# Editing a nanobody against ribosomal protein S17

The target is 30S ribosomal protein S17 from the Microgenomates group.

Target sequence: MKIFIGKIISNKMNRAAIVEVSFVKKHPLYHKRMQIKRKIHAQNLIGAKNGDLVKITECRPLSKTISFKIQEVVS

Starting nanobody, numbered sequentially along the chain: QVKLQESGGGLVQPGESLTLSCAVSVRDLDADVMGWYRQAPGKQREMVASIFIGGFPLYLDSVKGRFTVSRDNTKNTVKLQMNSLKPEDTAIYYCNALIVEGDKVNSYWGQGTQVTVSS

Every structure and binding outcome here comes from prediction, and none has been measured.

## D32Q, S50G, F52A and G102A

The binder's F52, in CDR2, packs against target I5, G6, K7, S22 and L53. Its D32 rests on target I5, while S50 and G102 graze target L53 and I3, respectively. Are these four edits expected to increase affinity?

Prediction: No, a decrease is expected. The mutant has no reliable pose. Removing the broadly engaged F52 ring is a plausible cause, but the edits cannot be separated.

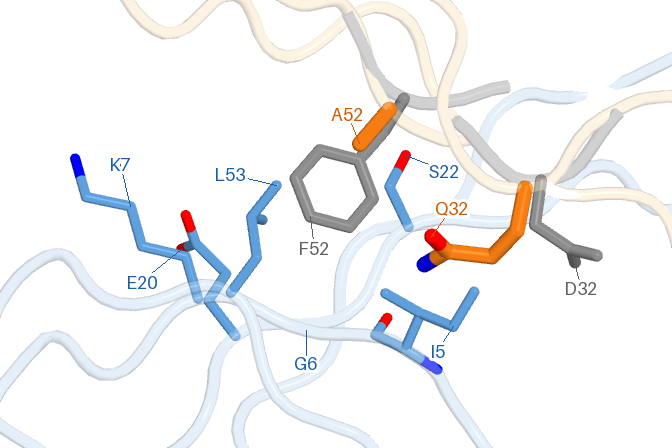
F52A and D32Q overlaid on the earlier pose near target I5, K7 and L53, with old side chains gray, new ones orange and target residues blue. These views use one predicted model apiece and draw its polar contacts as dashes; the discussion ignores those that don't recur across predictions.

## L58Y

In CDR2, L58 lies against target K7 and L53. Does binding survive L58Y intact?

Prediction: Yes, and it improves greatly. Y58 keeps the K7 contact and reaches target E20, packing against it and forming a hydrogen bond. Tyrosine probably suits this spot because its ring can lie along a lysine while its hydroxyl meets a carboxylate. Nearby, binder G54 shifts its backbone hydrogen bond from target S22 to Q35, and binder F56 trades target E20 for Q35. This mutant becomes the working design.

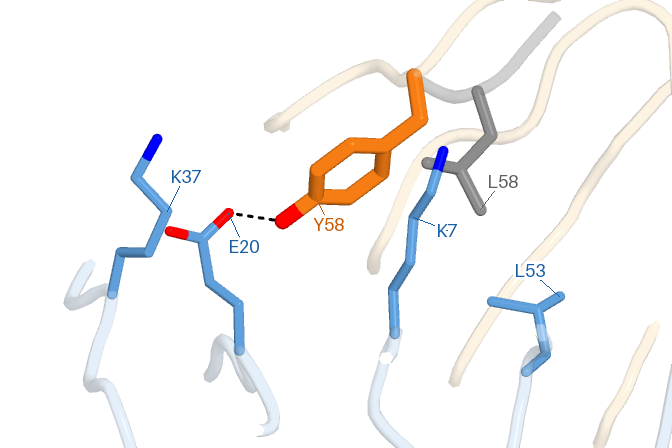
L58Y with target K7, E20 and L53.

## F56V

The CDR2 residue F56 now packs against target S22, Q35 and K37. How would F56V change engagement with the target?

Prediction: It leaves engagement about the same. V56 retains S22 and K37, and binder M47 picks up target L53. The ring appears dispensable, but the working design keeps F56.

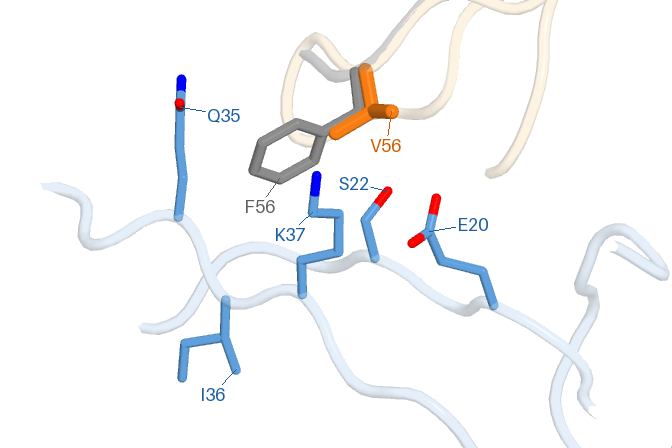
F56V with target S22, Q35 and K37.

## G54Q, L98R, D103W and V105W

G54 and D103 make backbone hydrogen bonds to target Q35 and K55, respectively. In CDR3, L98 and V105 share target I5 and V74, with L98 also touching target L53 and V105 touching K55. Should these edits raise affinity?

Prediction: No, a large decrease is expected. No dependable pose emerges. Four larger side chains, one of them charged, may overcrowd the interface.

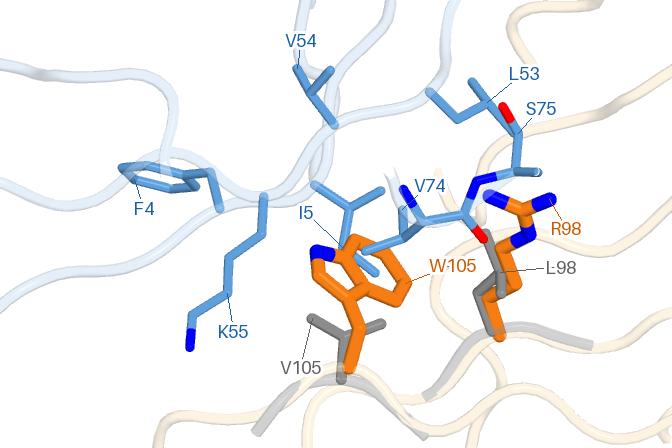
V105W and L98R overlaid on the earlier pose near target I5, K55 and V74.

## F56Y

This edit adds a hydroxyl to the ring that meets target S22, Q35 and K37. Does binding hold up under F56Y?

Prediction: Yes, essentially intact. Y56 packs against S22 and K37 without gaining a hydrogen bond, so the hydroxyl seems to add little. F56 stays.

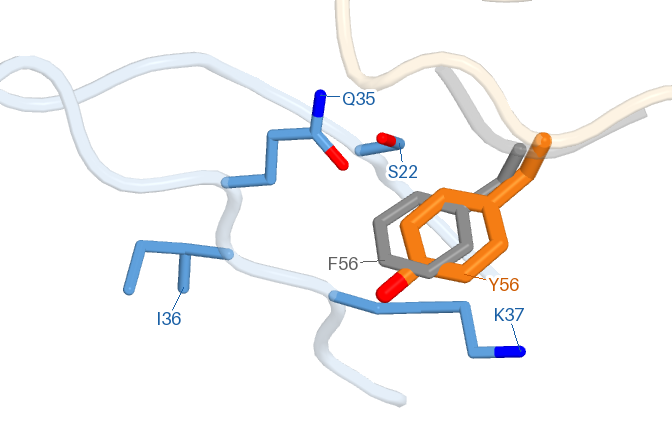
F56Y with target S22, Q35 and K37.

## G102V

G102, in CDR3, only brushes target I3. How would G102V change engagement?

Prediction: It weakens engagement sharply. V102 makes no lasting target contact, and binder D32 loses target I5. Those small changes hardly explain the drop. The loop may need a backbone shape that glycine adopts easily and branched valine resists.

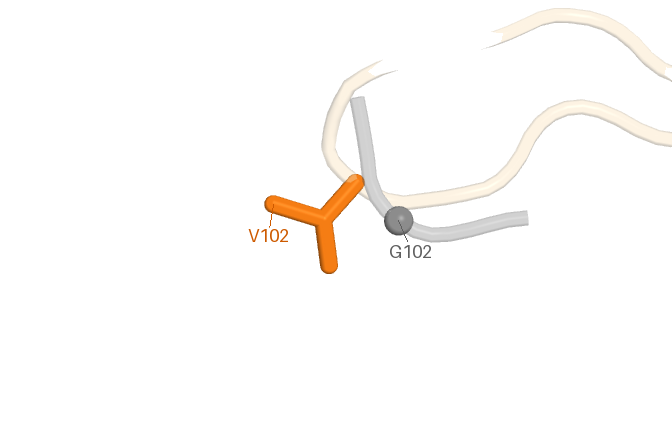
G102V with the old binder overlaid on the new pose and no target residue near enough to draw.

## G54A

G54 meets target Q35 through a backbone hydrogen bond. Is G54A expected to increase affinity?

Prediction: Yes, an increase is expected. In place of that bond, A54 packs against target S22, F23 and Q35, and binder M47 gains target L53. The methyl group probably fills a small gap. G54A joins the working design.

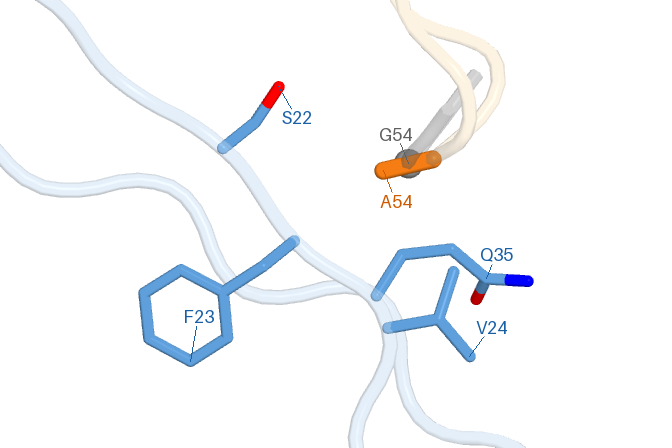
G54A with target S22, F23 and Q35.

## A54V, Y58R, G102S and D103H

A54 nestles against target S22, F23 and Q35, and Y58 contacts target K7 and E20. G102 skims target I3, and the D103 backbone bonds to target K55. Does binding survive these edits?

Prediction: No, it weakens severely. The mutant finds no convincing pose. It gives up two helpful residues and a sensitive glycine together, so no single edit can be blamed.

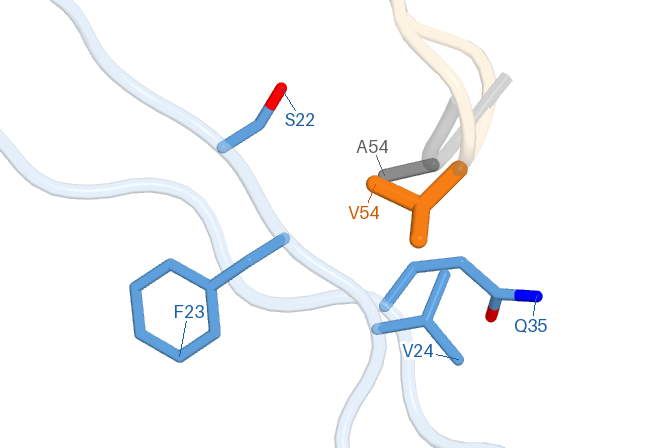
A54V overlaid on the earlier pose near target S22, F23 and Q35.

## D32N

D32, in CDR1, rests on target I5. What would D32N do to engagement?

Prediction: It weakens engagement. N32 still packs against I5, so the contacts offer no explanation. The lost negative charge may matter against this lysine-rich target.

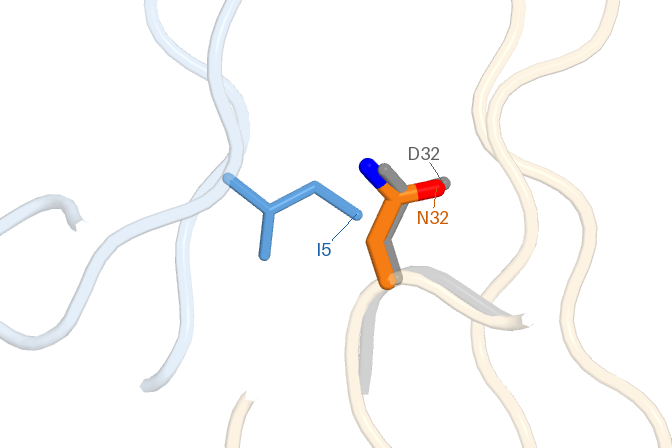
D32N with target I5.

## I53V

In CDR2, I53 makes only glancing contact with target V24. Is I53V expected to raise affinity?

Prediction: No, little change is expected. V53 grazes V24 in the same way, suggesting that the missing carbon does little work. The working design retains I53.

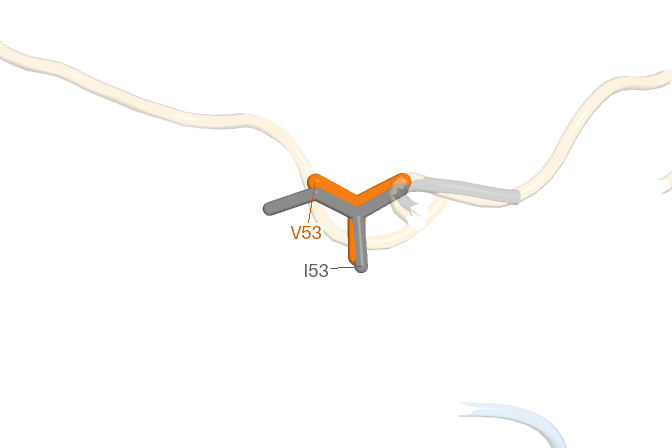
I53V, with no target residue near enough to draw.

## F52M, L98F, V105I and S107P

F52, L98 and V105 surround target I5. F52 also covers target G6 and L53, L98 reaches target V74 and S75, and V105 meets target K55 and V74. S107 just reaches target S75. Does binding come through these edits intact?

Prediction: No, it weakens greatly. No trustworthy pose results. The three central replacements remain hydrophobic, so shape may matter here, although the proline could also distort CDR3.

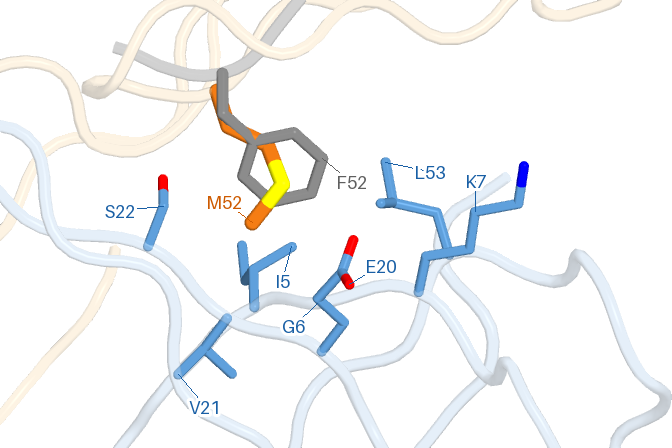
F52M with target I5, G6 and L53.

## A31P, P57A, V100L and E101R

V100, in CDR3, packs against target I3 and I5, while A31, P57 and E101 have no steady target contact. How would these edits change engagement?

Prediction: They strengthen it. L100 packs against I3 alone, and the other three still make no steady contact. Binder V33 loses target I5, and binder Y37 loses target S75. The contacts do not account for the gain, which might come from loop shape. All four edits enter the working design.

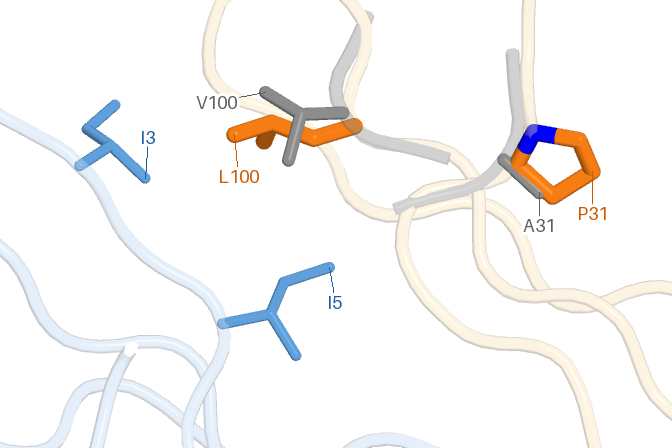
V100L and A31P with target I3 and I5.

## A54E, F56Y, L98T and G102L

A54 and F56 share target S22 and Q35, L98 sits on target I5 and V74, and G102 grazes target I3. Is affinity expected to rise with these edits?

Prediction: No, a large decrease is expected. The binder adopts a different pose. E54 forms salt bridges with target K7 and K37 but sits near the like-charged E20. Y56 loses steady contact, and T98 only brushes target L53. L102 packs against target F4 and F23, with backbone hydrogen bonds to target I5 and S22. These new contacts apparently cannot replace the original fit.

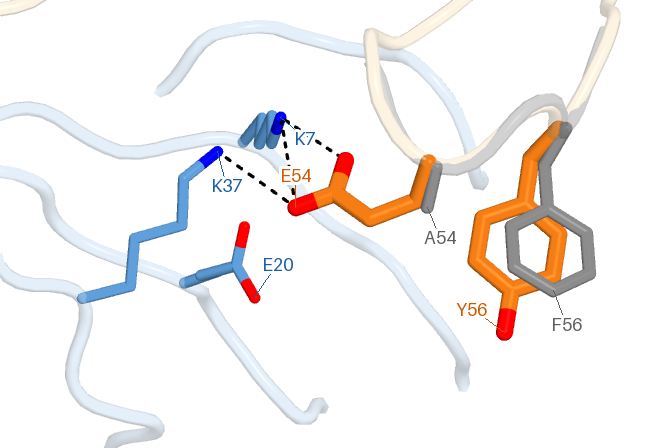
A54E and F56Y near target K7, E20 and K37, with the old binder overlaid on the new pose.

## S50G

S50, in CDR2, lightly touches target L53. Does binding survive S50G intact?

Prediction: No, it weakens. G50 makes no steady contact, and binder M47 loses L53. Binder Y58 gains L53 but loses target E20, hydrogen bond included, while binder F52 gains target K7. Serine probably helps hold its neighbors in place.

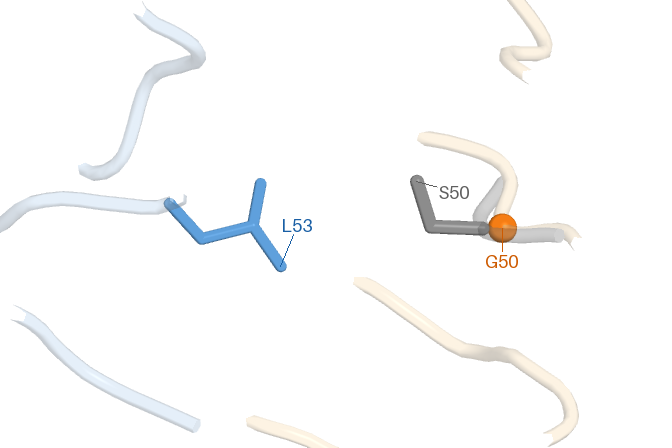
S50G with target L53.

## D28G

D28, in CDR1, has no steady target contact. How would D28G affect engagement?

Prediction: It leaves engagement roughly unchanged. G28 also stays clear of the target, which likely explains the tolerance, though binder Y37 regains target S75. D28 is kept.

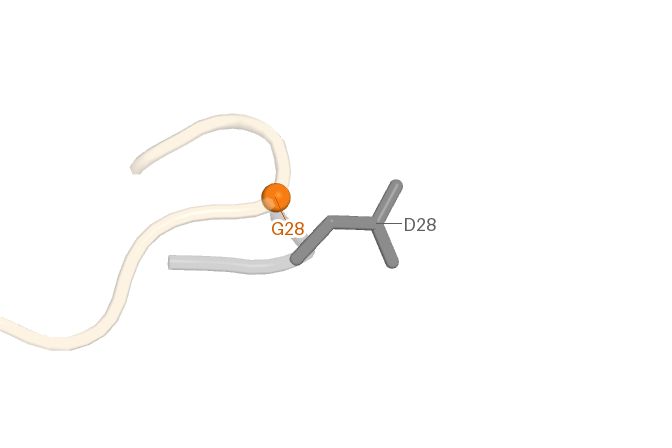
D28G, with no target residue near enough to draw.

## L98R

L98 packs against target I5 and V74. Is L98R alone expected to increase affinity?

Prediction: No, a large decrease is expected. R98 touches target L53, V74 and S75 and hydrogen-bonds to the S75 backbone, but leaves I5. Binder L100 picks up I5, and binder M47 loses L53. One hydrogen bond probably cannot repay the cost of placing a charge on this hydrophobic patch.

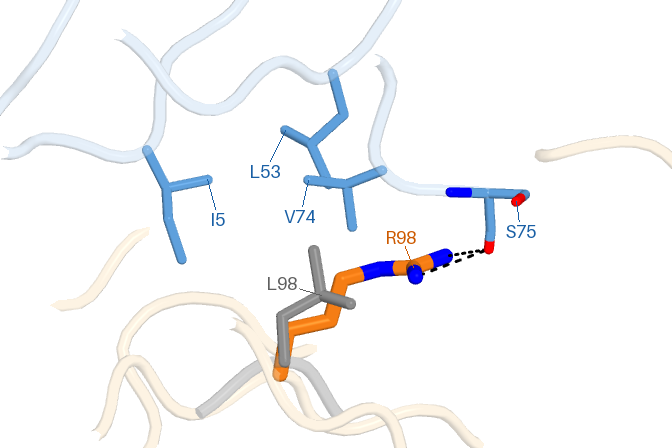
L98R with target I5, L53, V74 and S75.

## F56V in the current working design

F56 still lies against target S22, Q35 and K37, now with A54 and A57 nearby. Does binding survive F56V in this setting?

Prediction: Yes, about intact. V56 keeps all three contacts, again suggesting that a smaller side chain suffices. The edit is not carried forward.

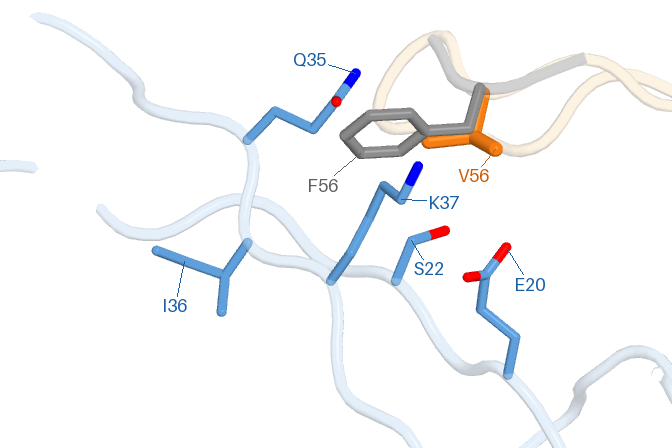
F56V with target S22, Q35 and K37.

## What this target wants from a binder

The best design carries A31P, G54A, P57A, L58Y, V100L and E101R. It has a confidently modelled interface and is predicted to bind far better than the starting nanobody.

Final sequence: QVKLQESGGGLVQPGESLTLSCAVSVRDLDPDVMGWYRQAPGKQREMVASIFIAGFAYYLDSVKGRFTVSRDNTKNTVKLQMNSLKPEDTAIYYCNALILRGDKVNSYWGQGTQVTVSS

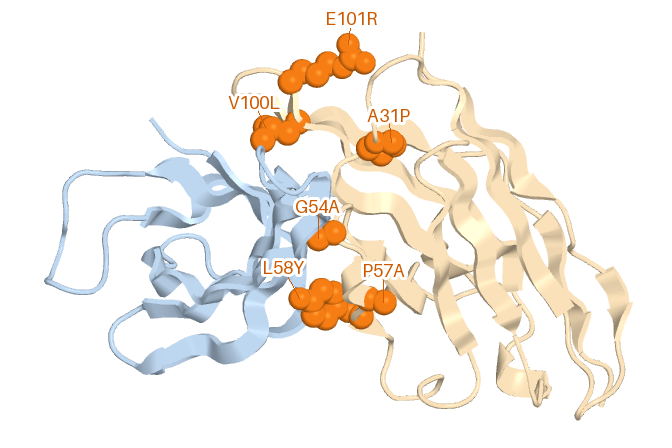
The final complex, with the target pale blue, the binder pale orange and side chains that differ from the start as orange spheres.

The predictions favor hydrophobic cover for the target's strand residues I3, I5 and L53 and nearby V74, supplied by binder M47, F52, L98, L100 and V105. The binder's D103 backbone adds a hydrogen bond to target K55. In CDR2, they favor tyrosine at 58 to reach target K7 and E20, and a small alanine at 54 against target S22, F23 and Q35. Binder position 56 accepts phenylalanine, tyrosine or valine, and 53 accepts isoleucine or valine.

The predictions also favor keeping binder D32, S50 and G102, despite their modest contacts. They argue against arginine at 98, valine at 102 and reshaping several central contact residues at once.